# Reading an antibody interface on a DUF4145 protein

The target is a DUF4145 domain-containing protein from Nitrosomonadales. The site is a mostly helical surface mixing aromatic, aliphatic and charged side chains, and the binder is an antibody Fv. Every structure and outcome here comes from a prediction model rather than a measurement, so real binding may differ.

Target sequence: MSGELIEVLREKIRLLDRMQSHLIFSQNDVRKWWQVDAPFDRWNDQQLVSLAALKARFAELQDHLASAMNVVASIENQDTRVFTYVLNYMTQIGVLDDMGDWQKIRDLRNAATHDYTEPDAIKAQHFDQLLQQADFLYAVLYKLKQFIYLTYPESSKKS

Starting design: VH: EVQLVQSGAEVKKPGSSVKVSCKASGYTFTLYFISWVRQAPGQGLEWMGEILPVIDLIYYAQKFQGRVTITADESTSTAYMELSSLRSEDTAVYYCARSPVYKPSVLDYWGQGTLVTVSS VL: NFMLTQPHSVSESPGKTVTISCTRSSGNIGSYRAQWYQQRPGSAPTTVIYRNTKRASGVPDRFSGSIDSSSNSASLTISGLKTEDEADYYCQSPDFVIVTAVFGGGTKLTVL

Predicted starting complex, target first:
Amino acid sequence: MSGELIEVLREKIRLLDRMQSHLIFSQNDVRKWWQVDAPFDRWNDQQLVSLAALKARFAELQDHLASAMNVVASIENQDTRVFTYVLNYMTQIGVLDDMGDWQKIRDLRNAATHDYTEPDAIKAQHFDQLLQQADFLYAVLYKLKQFIYLTYPESSKKS
Amino acid sequence: EVQLVQSGAEVKKPGSSVKVSCKASGYTFTLYFISWVRQAPGQGLEWMGEILPVIDLIYYAQKFQGRVTITADESTSTAYMELSSLRSEDTAVYYCARSPVYKPSVLDYWGQGTLVTVSS
Amino acid sequence: NFMLTQPHSVSESPGKTVTISCTRSSGNIGSYRAQWYQQRPGSAPTTVIYRNTKRASGVPDRFSGSIDSSSNSASLTISGLKTEDEADYYCQSPDFVIVTAVFGGGTKLTVL
């Protein structure tokens, strides 16, 4: 039973690594030309495509990180009925320093997803924050992987 | 109390290898990273790599990939760093340091250092 | 991959305050975190600040760490300078994608 969940978790980690690579690409692609204080109405179609990819890949990675955190909490017999309980457990095991940090990034992702009708200055602020906060998701993935490697080793070569 | 005690100073000829030991006590050896950091005379600190012994998870700095080998012996609670094809610029003090998994990259306890001198 | 840039030296009188900067060339320093180590001549480094702002055990309250997001930098501030604070100070930060740790070049603090 927990052996099956552990294999699900390992497959989720492989997917997360791939999603991270895609987000890093989009982050670097946008960084080539990004200026947060530039007049907003100058983004061409190629730039708009790159920004859309950044937003989509950020949301995708965050959602799948949340899913993996839920699986870990389930394996560890934690209460997963409310996601806040999962986040609290993530702080106890060191994957998160503070659950408020995760919540701020989720709020950013949600605001960016629903900003189609917002002023261009607000959209630019959202993209600027997505660029800066992508590194937070990378740090969370690393810490989650370290917990998984320590807690669920694939085989005991030393015992 | 956490302690990291390193092997003594060594003098080596160019082209040879050196293996520095780091014996840990006061904590569960296998559950913490041991990192290796060197410092050439009059120079700054340089991270070389680390090992998490429980699963033999090893990371190397790109600069040292292919020349450095980091290992651990759980039965003696001892980590090792071996540097091959030594050159004069490898003359340095080599430190081991402990890093908690839940505080990645944080080096909370340091060994006393091991001077390795590479000269003809 | 990235560099941490520190001033080569700083000096200040006893009782005064000094701030040592550490600028990360790429990657968000707030997300990756920064550590500060003190090294006295002939001794191994010791941890002063970890995860941007946390003091290591036994480190006096006059040592503090901070982050400036706009410049992507960390700072170590030492108030009420004492002669025993004279040392080299290193900032350090990781990259978790490639899995590496980088030290700044170090700052020699002189207390005059």

The prefixes H: and L: mark the binder's heavy and light chains, and target residues have no prefix. Numbering runs sequentially along each chain, without an antibody numbering scheme. Each variant is built on, and compared with, the best design so far, called the reference.

## The second CDR loops

What does H:P53K + L:R51N do?

Result: Predicted affinity decreases sharply, and the starting design stays the reference. L:R51 in CDR-L2 forms a salt bridge with D97, while H:P53 in CDR-H2 has no lasting contact with the target. The variant cannot be placed reliably. Losing the charge pair could be responsible, as could losing a proline that shapes its loop.

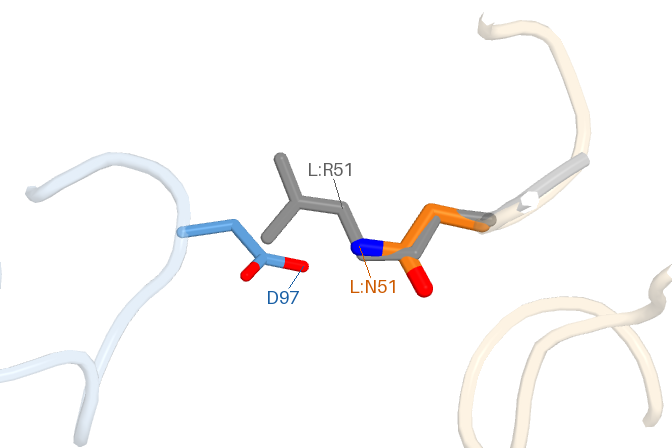
L:R51N beside D97, with the old side chain in gray, the new one in orange and the target in blue. Only one of the repeated predictions is pictured each time, with dashes for its possible hydrogen bonds; a bond that most other predictions lack is treated as absent in the text.

## Heavy-chain loops along the helix

How does H:F33Y fare in CDR-H1?

Result: It is predicted to strengthen binding and becomes the reference. The phenylalanine only grazes Y142 and Q146, whereas tyrosine forms a hydrogen bond to Q146. The added hydroxyl probably gives the glutamine amide a polar partner while the ring keeps filling the same space.

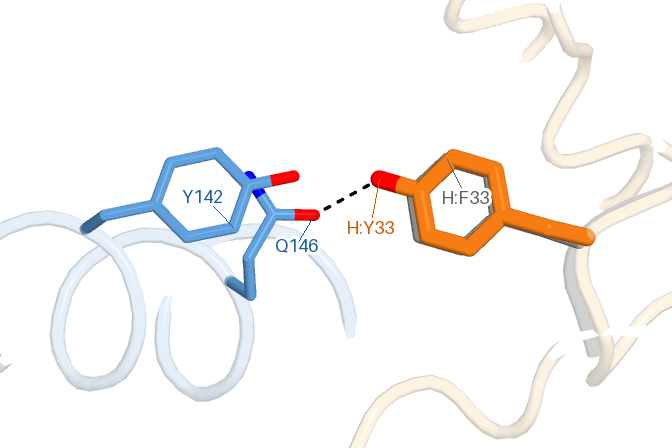
H:F33Y with target residues Y142 and Q146.

What happens with H:V54W in CDR-H2?

Result: It comes out behind in the prediction and is dropped. Valine just brushes L150. Tryptophan rests against L150 and P153 and hydrogen-bonds to the L150 backbone, and H:I55 also gains contact with P153. These added contacts do not explain the loss, though fitting so large a ring may carry a cost.

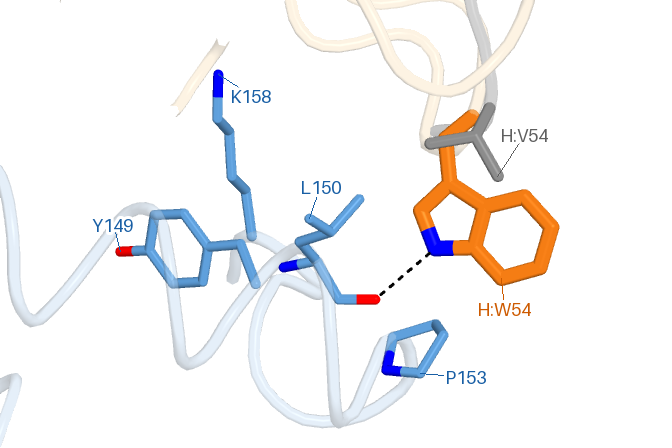
H:V54W near Y149, L150 and P153.

What about H:Y102L in CDR-H3?

Result: Predicted affinity increases greatly, and the leucine is carried forward. Both side chains pack against F147, and H:Y33 now packs against Q146 as well as bonding to it. A smaller, wholly nonpolar residue may let the heavy chain settle better, but the contacts change little for so large an effect.

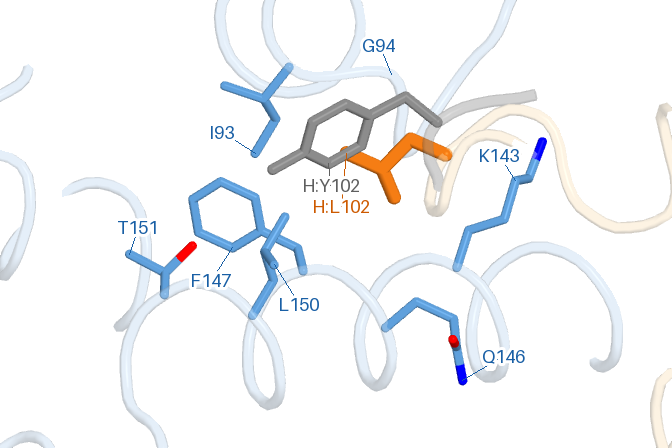
H:Y102L amid target residues including Q146, F147 and L150.

## The light-chain side

What is the effect of L:Y32R + L:V99I?

Result: The pair is expected to hurt badly and is set aside. In the reference, L:Y32 of CDR-L1 lies against D135, and L:V99 of CDR-L3 against Y142. Arginine might seem a natural partner for aspartate, but no trustworthy arrangement of the complex emerges. The flat tyrosine ring may matter, although neither substitution is tested alone.

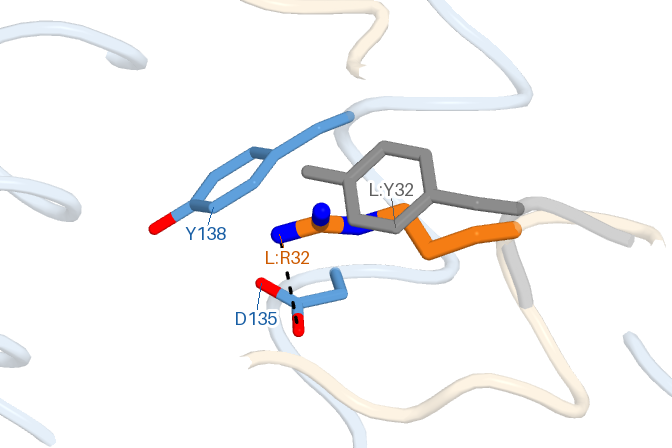
L:Y32R with D135 and Y138.

How does L:N28D compare in CDR-L1?

Result: Predicted affinity is essentially unchanged, so the reference keeps asparagine. That residue hydrogen-bonds to the Q132 backbone, while aspartate bonds to Q132 and packs against it. Both touch D135 and bond to it through their own backbone, which may explain why the added charge matters little.

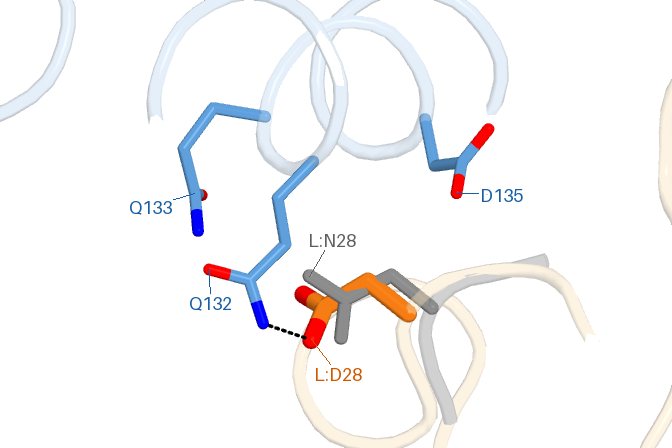
L:N28D alongside Q132, Q133 and D135.

## Where CDR-H3 meets the light chain

What does H:P104D do in CDR-H3?

Result: It is predicted to weaken binding severely, and proline stays. The proline ring sits against Y142 and K143, while the aspartate variant has no dependable placement. Any attraction to the lysine is presumably outweighed by lost nonpolar contact, a looser loop or the cost of burying a charge.

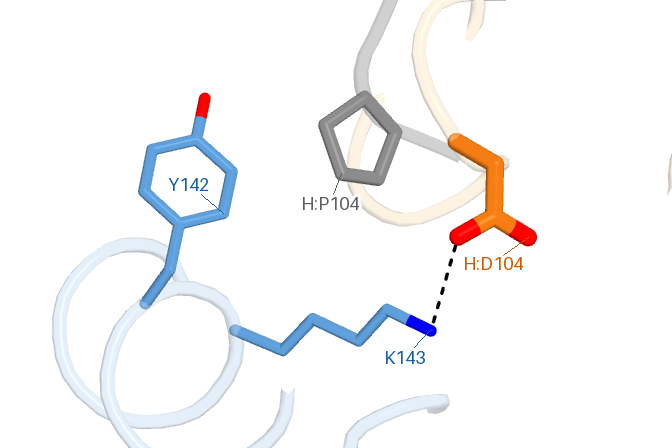
H:P104D next to Y142 and K143.

How does H:S105F + L:R33Y fare?

Result: It comes out ahead in the prediction, and both substitutions join the reference. In CDR-H3, a serine with no persistent contact gives way to a phenylalanine against Y142. In CDR-L1, arginine's salt bridge to D97 is traded for a tyrosine that leans on D97 and hydrogen-bonds to both D97 and K143.

The surroundings shift too. H:L102 reaches L150, but H:P104 loses contact with K143, L:S31 loses its hydrogen bond to the F136 backbone, and L:R51 ends up near the similarly charged K143. The new aromatic contacts plausibly outweigh these costs, though the credit belongs to the pair.

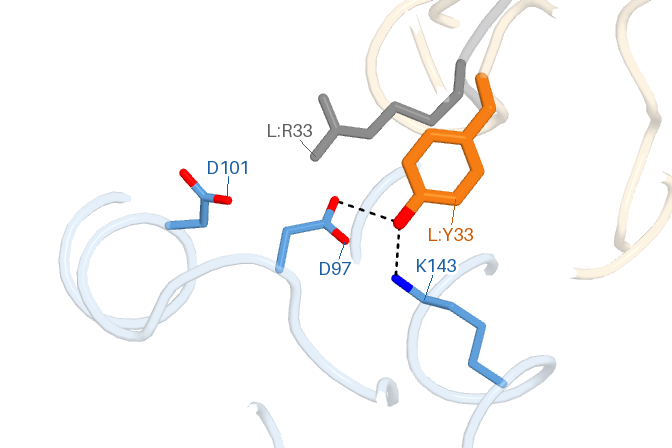
L:R33Y with D97, D101 and K143.

## Around CDR-H1 and CDR-H2

What happens with H:Y33R + H:Y59W?

Result: This variant falls far behind in the prediction and is not kept. H:Y33 supplies packing and a hydrogen bond at Q146, while H:Y59 in CDR-H2 only skims Y142, Q146 and Y149. The new complex is too uncertain to read. Disrupting the Q146 contact is one possible cause, and crowding by tryptophan is another.

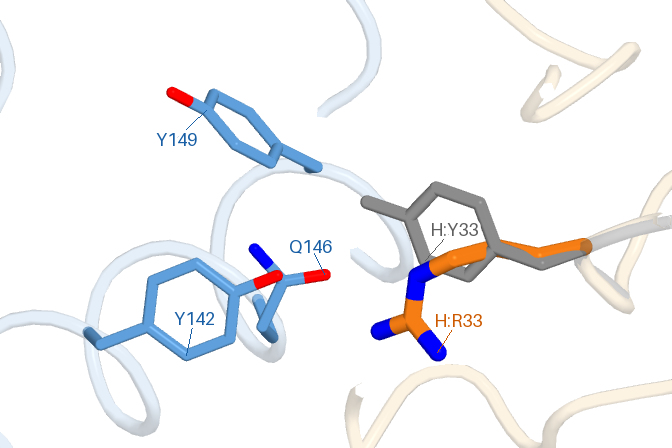
H:Y33R laid onto the earlier design's pose, near Y142, Q146 and Y149.

What about H:I55V + L:N28S?

Result: Predicted binding holds about level, and the reference stands. Shortening H:I55 in CDR-H2 gives up contact with Y149 but retains P153. Serine at L:28 drops the hydrogen bond to Q132 while preserving the packing and backbone bond at D135. Both lost contacts appear dispensable in this setting.

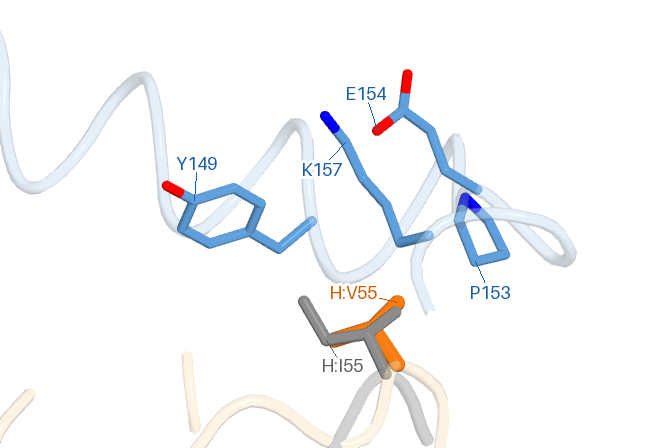
H:I55V near Y149, P153 and K157.

What is the effect of H:L31K + H:V54L?

Result: The pair is expected to help and becomes the new reference. In CDR-H1, lysine touches L150 just as leucine does, probably through its hydrocarbon stem. Valine at H:54 now only brushes P153 and K157, whereas leucine packs against L150 and P153 and its backbone hydrogen-bonds to K157. Leucine may offer reach without tryptophan's rigid bulk, but its contribution cannot be separated from the lysine's.

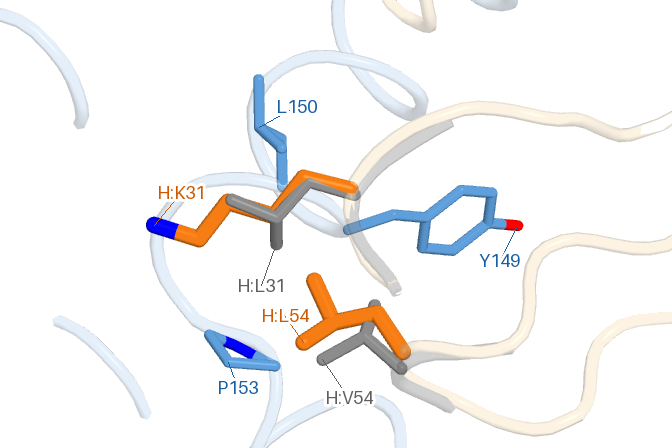
H:V54L and H:L31K with Y149, L150 and P153.

## The middle of the site

How does H:E50W compare in CDR-H2?

Result: Predicted affinity decreases steeply, so glutamate remains. Either residue makes only glancing contact with Y142, but with tryptophan, L:V99 no longer packs against that tyrosine. The large ring may disturb how the two antibody chains meet, since one lost contact hardly accounts for the drop.

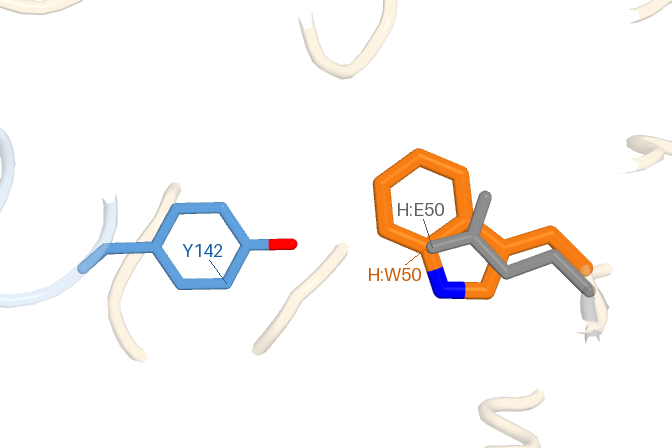
H:E50W beside Y142.

What does H:V101K do in CDR-H3?

Result: It is predicted to weaken binding, and valine is retained. Valine touches Q146 and L150, whereas lysine keeps only L150. H:K31 also loses its contact with L150, and L:R51 its hydrogen bond to the G94 backbone. A compact, nonpolar side chain seems to fit here better than a long, charged one.

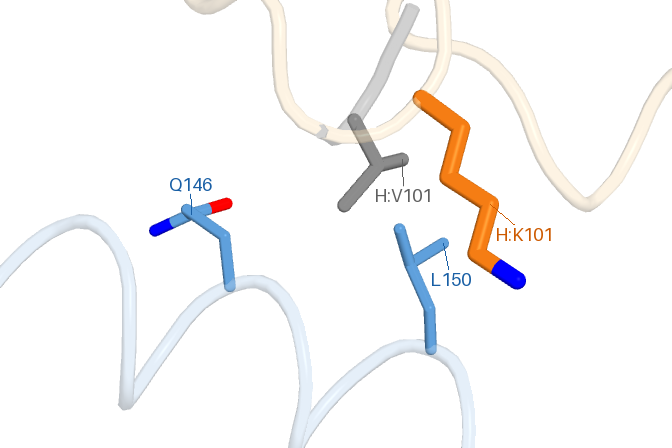
H:V101K with Q146 and L150.

How does L:V99E fare in CDR-L3?

Result: It roughly ties with the reference in the prediction and is not adopted. Glutamate lies against Y142 as valine does, although the bond from L:R51 to G94 is lost. Its methylene groups may supply enough packing. This tolerance hints, without proving, that L:Y32R is the costlier half of the earlier pair.

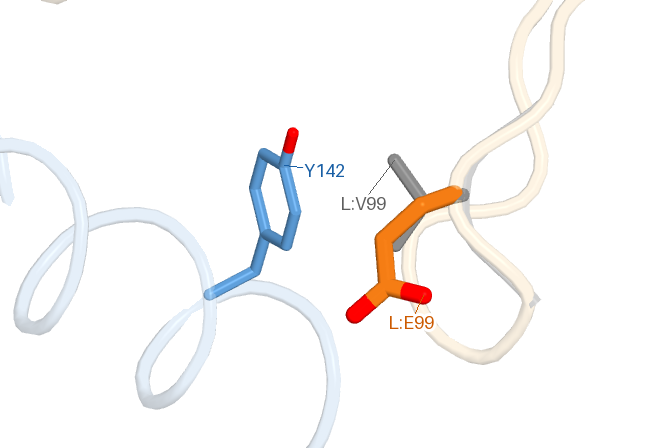
L:V99E beside Y142.

## The interface as a whole

The best design carries H:L31K + H:F33Y + H:V54L + H:Y102L + H:S105F + L:R33Y and comes out far ahead of the start in the prediction.

Its sequence: VH: EVQLVQSGAEVKKPGSSVKVSCKASGYTFTKYYISWVRQAPGQGLEWMGEILPLIDLIYYAQKFQGRVTITADESTSTAYMELSSLRSEDTAVYYCARSPVLKPFVLDYWGQGTLVTVSS VL: NFMLTQPHSVSESPGKTVTISCTRSSGNIGSYYAQWYQQRPGSAPTTVIYRNTKRASGVPDRFSGSIDSSSNSASLTISGLKTEDEADYYCQSPDFVIVTAVFGGGTKLTVL

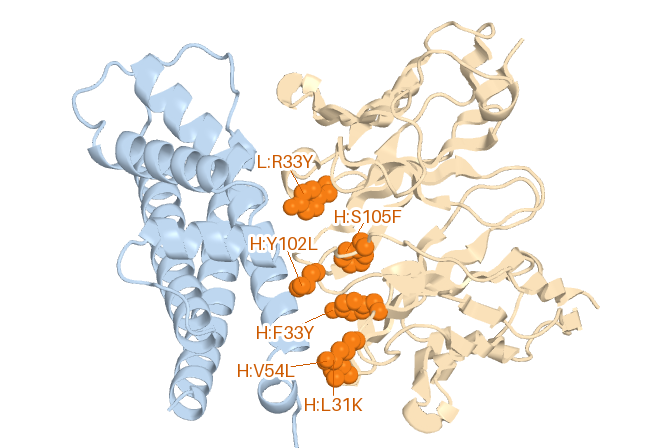
The final complex, with the target in pale blue, the binder in pale orange and side chains that differ from the start as orange spheres.

The predictions favor medium-sized aliphatic side chains against the patch formed by F147, Y149, L150 and P153. Leucine at H:102 has the clearest support, followed by valine at H:101 and, as part of a pair, leucine at H:54. They also favor tyrosines that both pack and hydrogen-bond, at H:33 facing Q146 and at L:33 facing D97 and K143. The latter is supported only together with H:F105, which joins H:P104 against Y142.

The modelled interface tolerates some variety at L:28, L:99 and H:55. It disfavors tryptophan at H:50 or H:54, lysine at H:101 and aspartate at H:104. On the less direct evidence of paired substitutions, the predictions also favor keeping H:P53, H:Y59, the L:Y32 ring against D135 and the L:R51 salt bridge to D97.